Biochemist: The starting design is a nanobody with this sequence: QVQLVESGGGSVQAGGSLRLSCAASGSTIGFLTMAWFRQAPGKGREGVAVIGGKAYYADAVKGRFTISQDNAKNTLYLQMNSLKPEDTAMYYCAALLLGLPDSYGTDPRDMDYWGQGTQVTVSS

Its target is an NR LBD domain-containing protein from Tylenchina: MLMNLLNTEIKISRGDTLKDPAEIYPLHITIREVIENPSKIKGKRTEMRYEPYRMAKNEELCLIVYRRVLAAIDWVEYLAEMVDGLSTDDRIALVKSCFAPLLLFKCSARTAMVTEKDDILCLSNFAFVPRNIAKAYTDTYHLDNSLVERLINELVKPFRKLKITEEEVVCLSAIIVLNPMAKDLSETGIQKIS

Computed backbone of the complex, before any changes:
């Protein structure tokens, strides 16, 4: 149901702590442990806000990605219940398949929604990366300029022109997560999400 | 889907150098905690180096090996200098979504992606 997807997006984005990612992450925990013992991650989900208040530092990129992996797990856990449940192994397979395209999609969609600037890509935690990072920084940044350039041109600009909505974001998120081509997905898992 | 492919292995005399490469596809390596593991014949896989903001090394390789990455080429490297016969092993590129960027001691069973490995042989 669309309303449940919208509420899930709000809950995942809000998180459950006021701490900064640097105070919490990284944690010594695996994807399997998060799925099998969710109490270990309680209070460890920082808020994801995309307003571009500062240029991201190199040490922030892994923390931002860490939070996005937790969001991908939360989406898989929610959607797994909508398809009558999935095994832990199938949930892990979906997380491994979806985390990267989901991260790129969310950053691009949120950039289109929160700013009219055409030379930045917004990340969570109020940070952005510029379209043209100076050569001196490219070896220390975990994102390269060609990826940022492609995301701005191929995703952000079309999403902005189409005036992408919250409803479209959550529906596309579900499609990205429920990938029947995920590596190591069981035959039962393929059938349930197809 | 993330794929990792190692290259640059080979045979070398003790004291020599090799540079291993790990080409990634399906995700930027900037999204991942990246690591090198190795497995000597008849032994388990052990961590060699990890990078996720900072680099960390196993005691056996500190000062001799350097882990680095080139985000433009989406490639992870391991520069191996002053090689010893005990460095002989199959070397694996690995990646972790929820990692500890200040530790190489991550259990190999916890890694999310693996390459197929590249052989390094160091003769005396």
């Amino acid at each position: 149901m669309l309303m449940n997807l919208l509420n899930t997006e709000i809950k995942i984005s809000r998180g459950d702590t006021l701490k900064d990612p640097a105070e919490i992450y990284p944690l010594h925990i695996t994807i399997r442990e998060v799925i099998e013992n969710p109490s270990k991650i309680k209070g460890k989900r920082t808020e994801m806000r995309y307003e571009p208040y500062r240029m991201a530092k190199n040490e922030e990129l892994c923390l931002i990605v860490y939070r996005r992996v937790l969001a991908a797990i939360d989406w898989v856990e929610y959607l797994a219940e909508m398809v009558d449940g999935l095994s832990t192994d199938d949930r892990i397979a979906l997380v491994k398949s979806c985390f990267a395209p989901l991260l790129l999609f969310k950053c691009s969609a949120r950039t289109a929604m929160v700013t009219e600037k055409d030379d930045i890509l917004c990340l969570s935690n109020f940070a952005f990366v510029p379209r043209n990072i100076a050569k001196a920084y490219t070896d220390t940044y975990h994102l390269d300029n060609s990826l940022v350039e492609r995301l701005i041109n191929e995703l952000v600009k079309p999403f902005r022109k189409l005036k992408i909505t919250e409803e479209e974001v959550v529906c596309l998120s579900a499609i990205i997560v429920l990938n029947p081509m995920a590596k190591d997905l069981s035959e039962t898992g393929i059938q349930k999400i197809s | 889907q993330v794929q990792l492919v190692e290259s640059g292995g080979g045979s070398v005399q003790a004291g020599g150098s090799l540079r291993l490469s790990c080409a990634a596809s399906g995700s930027t390596i900037g999204f991942l905690t990246m690591a090198w593991f190795r497995q000597a014949p008849g032994k388990g896989r052990e961590g060699v180096a990890v990078i996720g903001g900072k680099a960390y090394y196993a005691d056996a390789v500190k000062g001799r090996f350097t882990i680095s990455q080139d985000n433009a080429k989406n490639t992870l490297y391991l520069q191996m200098n002053s090689l010893k016969p005990e460095d002989t092993a199959m070397y694996y590129c690995a990646a972790l979504l929820l990692g500890l960027p200040d530790s190489y001691g991550t259990d190999p069973r916890d890694m999310d992606y693996w390459g197929q490995g590249t052989q390094v042989t160091v003769s005396s």

How does the nanobody sit?

Structural biologist: Numbering sequentially along each chain, binder F31 in CDR1 nestles among target V65, F99, L103, L104 and L143. In CDR3, L97 and L98 cover target I31, Y66, V69 and F99, while D112 and Y113 hydrogen-bond to target K96. These structures and all effects on binding are computed, so take them as plausible guesses rather than measurements.

Biochemist: Each mutant is built on the incumbent, the best design so far, and compared with it. Rate L97V: helps, hurts, or neutral?

Structural biologist: It hurts predicted binding badly. Binder L97 rests against target I31, V69 and F99, whereas the mutant has no reliable placement. Valine may be too short to fill this hydrophobic patch.

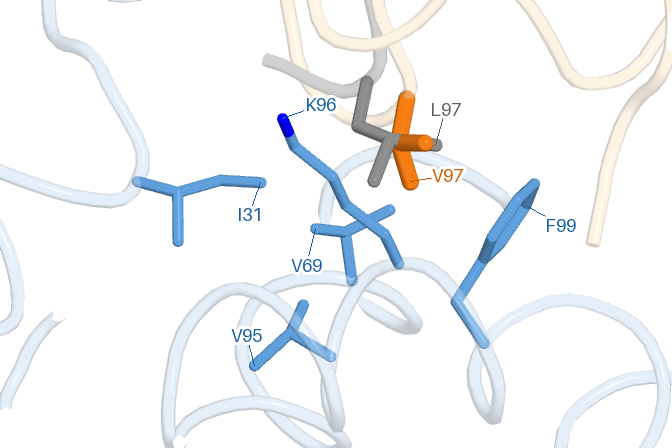
L97V beside target I31, V69 and F99, with the old side chain gray, the new one orange and target residues blue. In every panel, a dashed line is a polar contact in that particular model; the text goes by what most predictions agree on, which may be fewer bonds.

Biochemist: Assume L97W is introduced. Is binding predicted to drop?

Structural biologist: Yes, sharply, and the pose becomes uncertain. Tryptophan is also hydrophobic, but its broad ring probably overfills the space leucine occupies between target I31, V69 and F99.

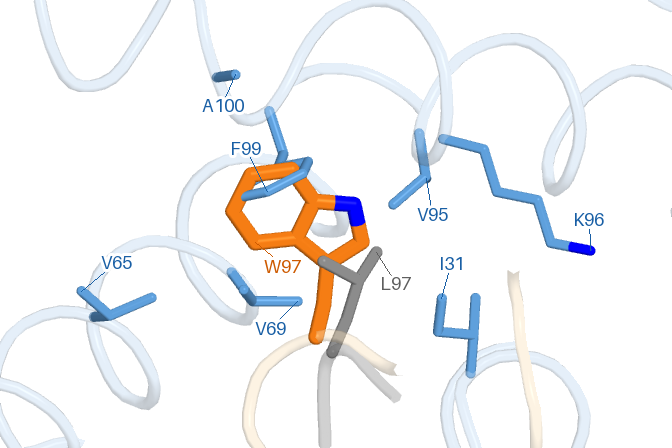
L97W among target I31, V65, V69 and F99.

Biochemist: Are G30E, G52S, L97F and L98Y tolerated together without loss of affinity?

Structural biologist: No, predicted affinity falls. The glycines only graze target H142 and C62, while both leucines press on target I31 and V69. Aromatic rings might crowd that patch, but no dependable pose emerges and no single mutation can be blamed.

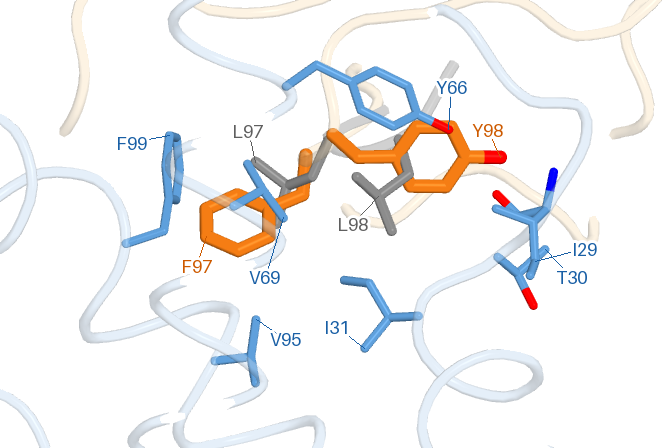
L97F and L98Y near target I31, Y66, V69 and F99.

Biochemist: How would you rate F31Y, L32I, P101W and D112N together?

Structural biologist: They hurt greatly in the prediction. Binder F31 and L32 originally meet target F99, D112 engages target K96, and P101 has no steady partner. The new contacts are unclear. Burying tyrosine's hydroxyl could be costly, though this combination cannot establish that.

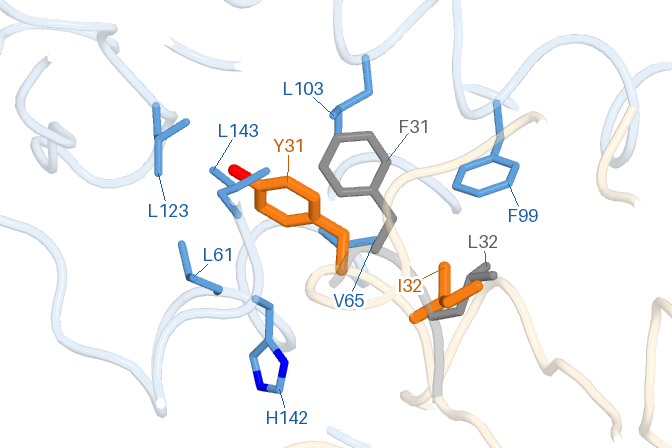
F31Y and L32I with target V65, F99, L103 and L143.

Biochemist: Suppose Y113T is introduced. Is binding expected to drop?

Structural biologist: Yes, it's expected to drop. Binder Y113 lies against target K96 and F99 and hydrogen-bonds to that lysine's backbone. Threonine yields no trustworthy pose, perhaps because it lacks the reach to do the same.

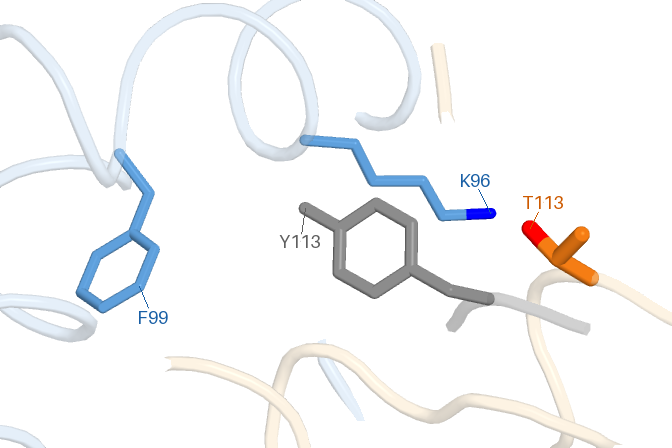
Y113T beside target K96 and F99.

Biochemist: Is affinity preserved with G52S, G53S, L97I and L100W?

Structural biologist: Yes, predicted affinity even improves, making this the incumbent. Binder S52 gains a backbone hydrogen bond with target H142, and I97 keeps leucine's partners while adding target K96. Binder S53 has no steady contact, and W100 only brushes target P26 and H28, where leucine rested on P26. The new bond and packing may help, but the credit belongs to the set.

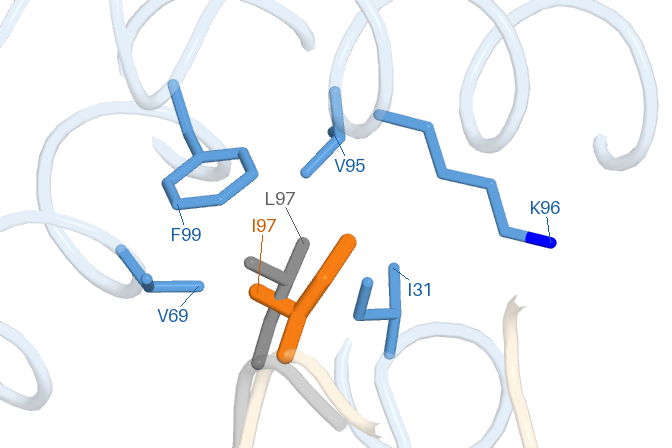
L97I among target I31, V69, K96 and F99.

Biochemist: Do S27P, S52T, I97T and Y113D together help, hurt, or change nothing?

Structural biologist: They hurt modelled binding severely, leaving no clear pose. Binder S27 only skims the target, but S52 bonds to target H142, and I97 and Y113 both meet target K96. Putting polar threonine into the hydrophobic site of binder I97 is one possible cause among several.

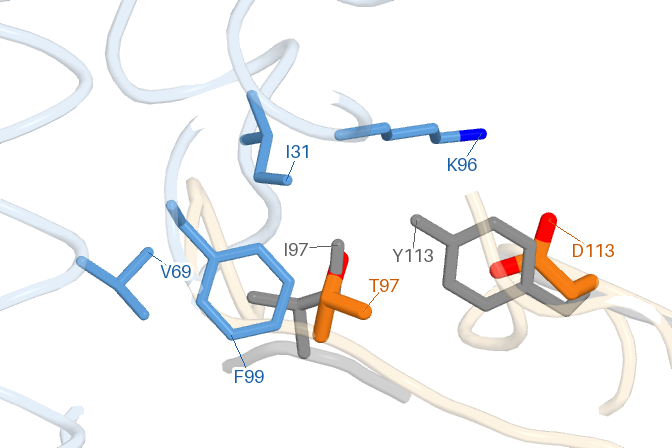
I97T and Y113D with target I31, V69, K96 and F99.

Biochemist: Assume G30M is introduced. Is binding predicted to drop?

Structural biologist: No, it's predicted to rise, and the mutation is kept. Glycine hardly reaches target H142, whereas methionine lies against H142, L143 and L147, plausibly covering unused hydrophobic surface. Binder N71 also trades packing against target H142 for a hydrogen bond to its backbone.

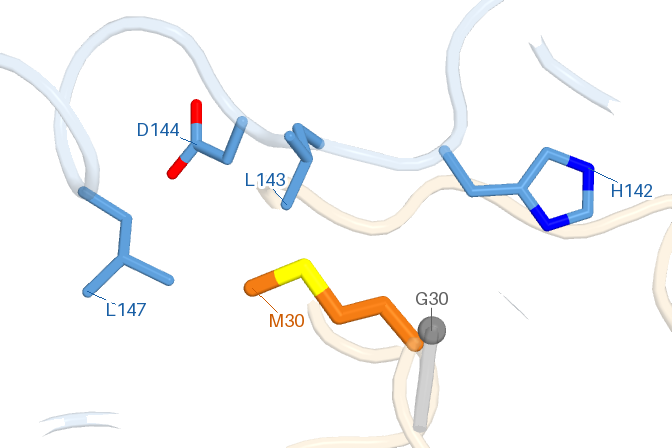
G30M beside target H142, L143, D144 and L147.

Biochemist: Is S53D tolerated without loss of affinity?

Structural biologist: No, much predicted affinity is lost, despite added contacts from binder L32 and Y113. Serine lightly touches target E59, C62 and H142, and aspartate grazes only the latter two. The contacts explain little, though repulsion from target E59 is plausible.

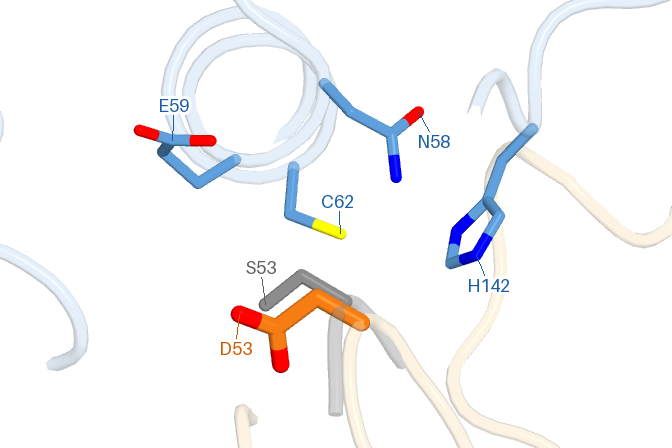
S53D near target E59, C62 and H142.

Biochemist: Rate G99L: helps, hurts, or neutral?

Structural biologist: It hurts predicted binding greatly, although binder L32 and Y113 again gain contacts. Glycine skims target P26 and Y66, while leucine merely brushes target L27. The loop may need glycine's small size or backbone freedom.

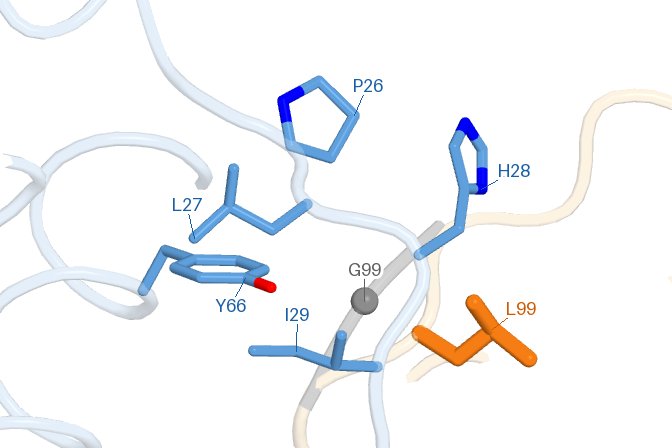
G99L near target P26, L27 and Y66.

Biochemist: With F31W, is binding expected to drop?

Structural biologist: Yes, steeply. Binder F31 fits among target V65, F99, A100, L103 and L104, and the mutant cannot be placed with confidence. That pocket seems too snug for the larger ring.

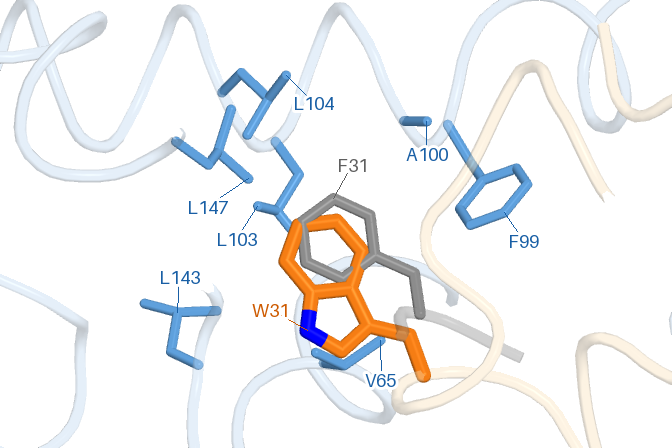
F31W among target V65, F99, L103 and L104.

Biochemist: Does the design tolerate D112Q?

Structural biologist: No, the predicted loss of affinity is large. Binder D112 forms a salt bridge with target K96 in the incumbent. Neutral glutamine cannot supply that charge pairing, which may be why no convincing pose appears.

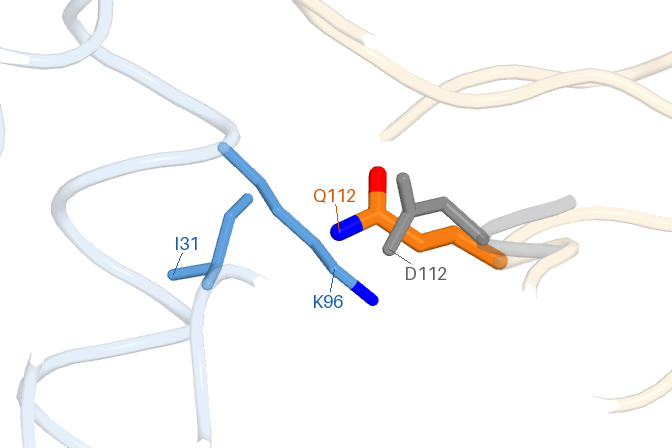
D112Q with target I31 and K96.

Biochemist: How would you rate S53E?

Structural biologist: It hurts computed binding badly. Serine's light contacts with target E59, C62 and H142 give way to an uncertain pose. Both acidic substitutions fare poorly, supporting the idea that negative charge is unwelcome near target E59.

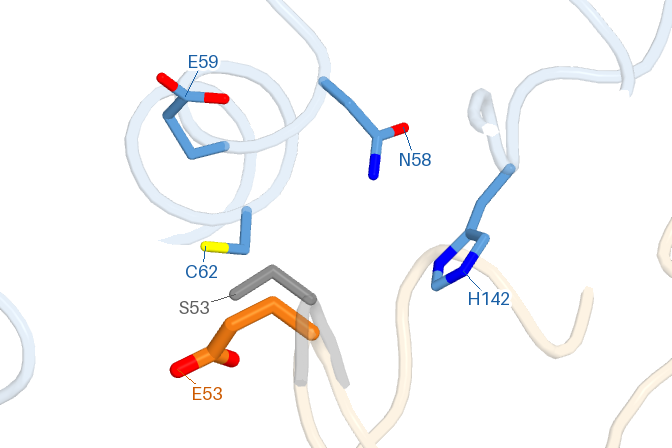
S53E near target E59, C62 and H142.

Biochemist: Suppose L98P is introduced. Is binding predicted to drop?

Structural biologist: Yes, by a lot, with no reliable placement. Binder L98 spans target I31, Y66, V69 and L70. Proline offers less hydrophobic reach and constrains the backbone, so it probably disturbs both packing and loop shape.

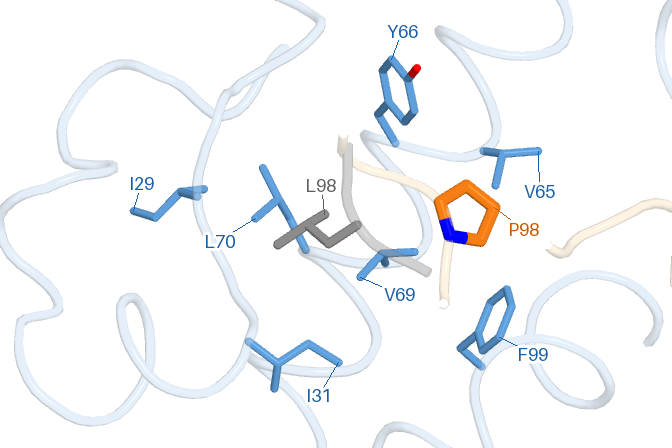
L98P among target I31, Y66, V69 and L70.

Biochemist: Is Y104N tolerated without loss of affinity?

Structural biologist: Yes, and predicted affinity even improves, so this becomes the incumbent. Tyrosine has no steady target contact, asparagine just grazes target H28, and binder W100 loses its packing against target P26. These contacts don't explain the gain.

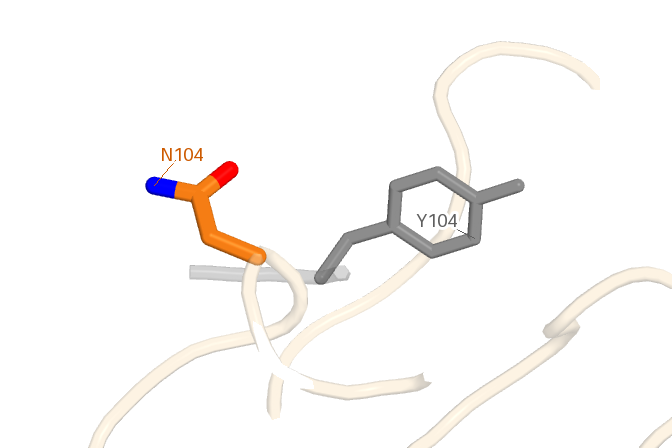
Y104N, with no target residue close enough to be drawn.

Biochemist: Does G99M help, hurt, or make no difference?

Structural biologist: It hurts predicted binding severely. Glycine lightly touches target P26, L27 and Y66. Methionine settles against target H28, but binder W100 loses its own packing there, suggesting that a side chain here disrupts the neighbouring fit.

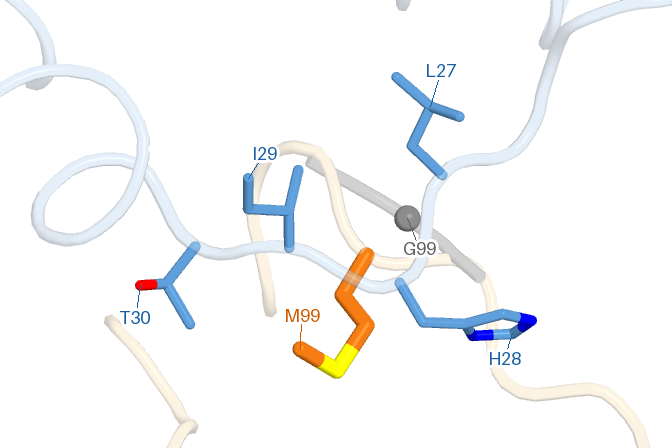
G99M beside target L27, H28, I29 and T30.

Biochemist: Assume M30V, S53M, G99V and W100I arrive together. Is binding expected to drop?

Structural biologist: Yes, sharply, and the pose shifts. Binder residue 30 moves from target L143 and D144 to H142, and binder residue 53 leaves target E59 for a patch including P26 and Y66. Binder V99 meets target V65 and Y66, while I100 trades tryptophan's hold on target L27 and H28 for the surface around I31 and V69. Binder F31, N71 and P101 all lose contacts. The new packing apparently cannot compensate, though no mutation is isolated.

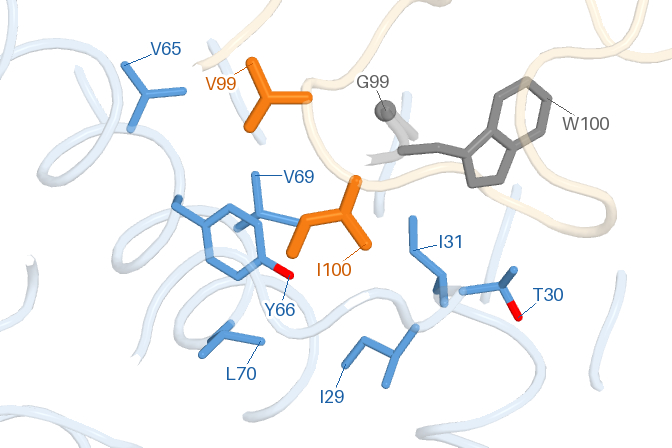
W100I and G99V with target I31, V65, Y66 and V69.

Biochemist: Is affinity preserved with I97V?

Structural biologist: No, predicted affinity falls a long way. Valine retains target I31, V69 and F99 but loses K96, while binder S53 and P101 lose their packing on target E59 and P26, respectively. As with L97V, the side chain seems too short.

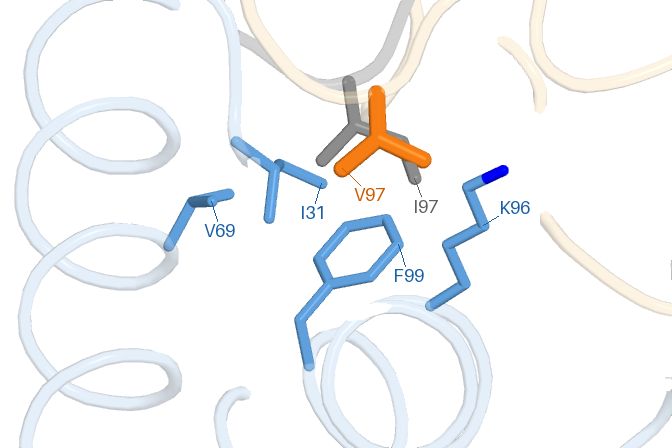
I97V among target I31, V69, K96 and F99.

Biochemist: Which design comes out best overall?

Structural biologist: The incumbent carrying G30M, G52S, G53S, L97I, L100W and Y104N. It has a confidently modelled interface and is predicted to bind far better than the start: QVQLVESGGGSVQAGGSLRLSCAASGSTIMFLTMAWFRQAPGKGREGVAVISSKAYYADAVKGRFTISQDNAKNTLYLQMNSLKPEDTAMYYCAALILGWPDSNGTDPRDMDYWGQGTQVTVSS

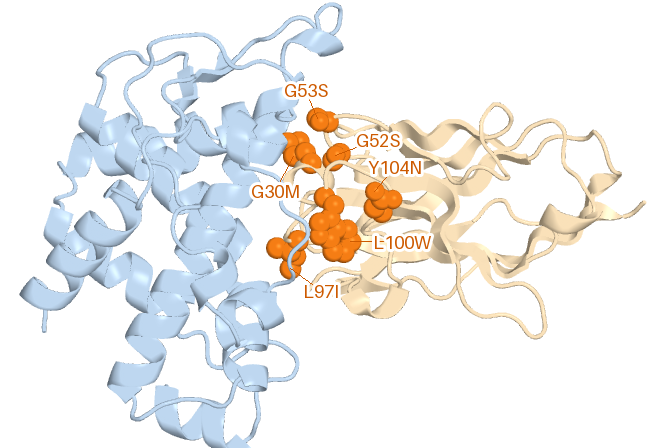
The whole final complex, with the target pale blue, the binder pale orange and side chains that differ from the start as orange spheres.

Biochemist: What does this target want from a binder?

Structural biologist: The predictions favor a closely fitted hydrophobic core. Binder position 31 suits phenylalanine, against target V65, F99, L103 and L104. Binder 97 suits isoleucine or leucine, and 98 leucine, over target I31 and V69. Methionine at binder 30 extends the packing toward target L143.

Around that core, they favor aspartate at binder 112, paired with target K96, and glycine at binder 99. Tyrosine fares better than threonine at binder 113, although it isn't among the main final contacts. Binder N71 and W100 hydrogen-bond to the backbones of target H142 and L27, respectively, and binder S53 rests on target E59, but their separate contributions are unknown. Asparagine is preferred to tyrosine at binder 104 for no evident reason.

On the binder, the predictions argue against tryptophan at 31 or 97, valine at 97, proline at 98, bulky residues at 99, acids at 53 and losing the charge at 112. Size and charge that match the local surface appear to matter more than simply adding hydrophobic contact.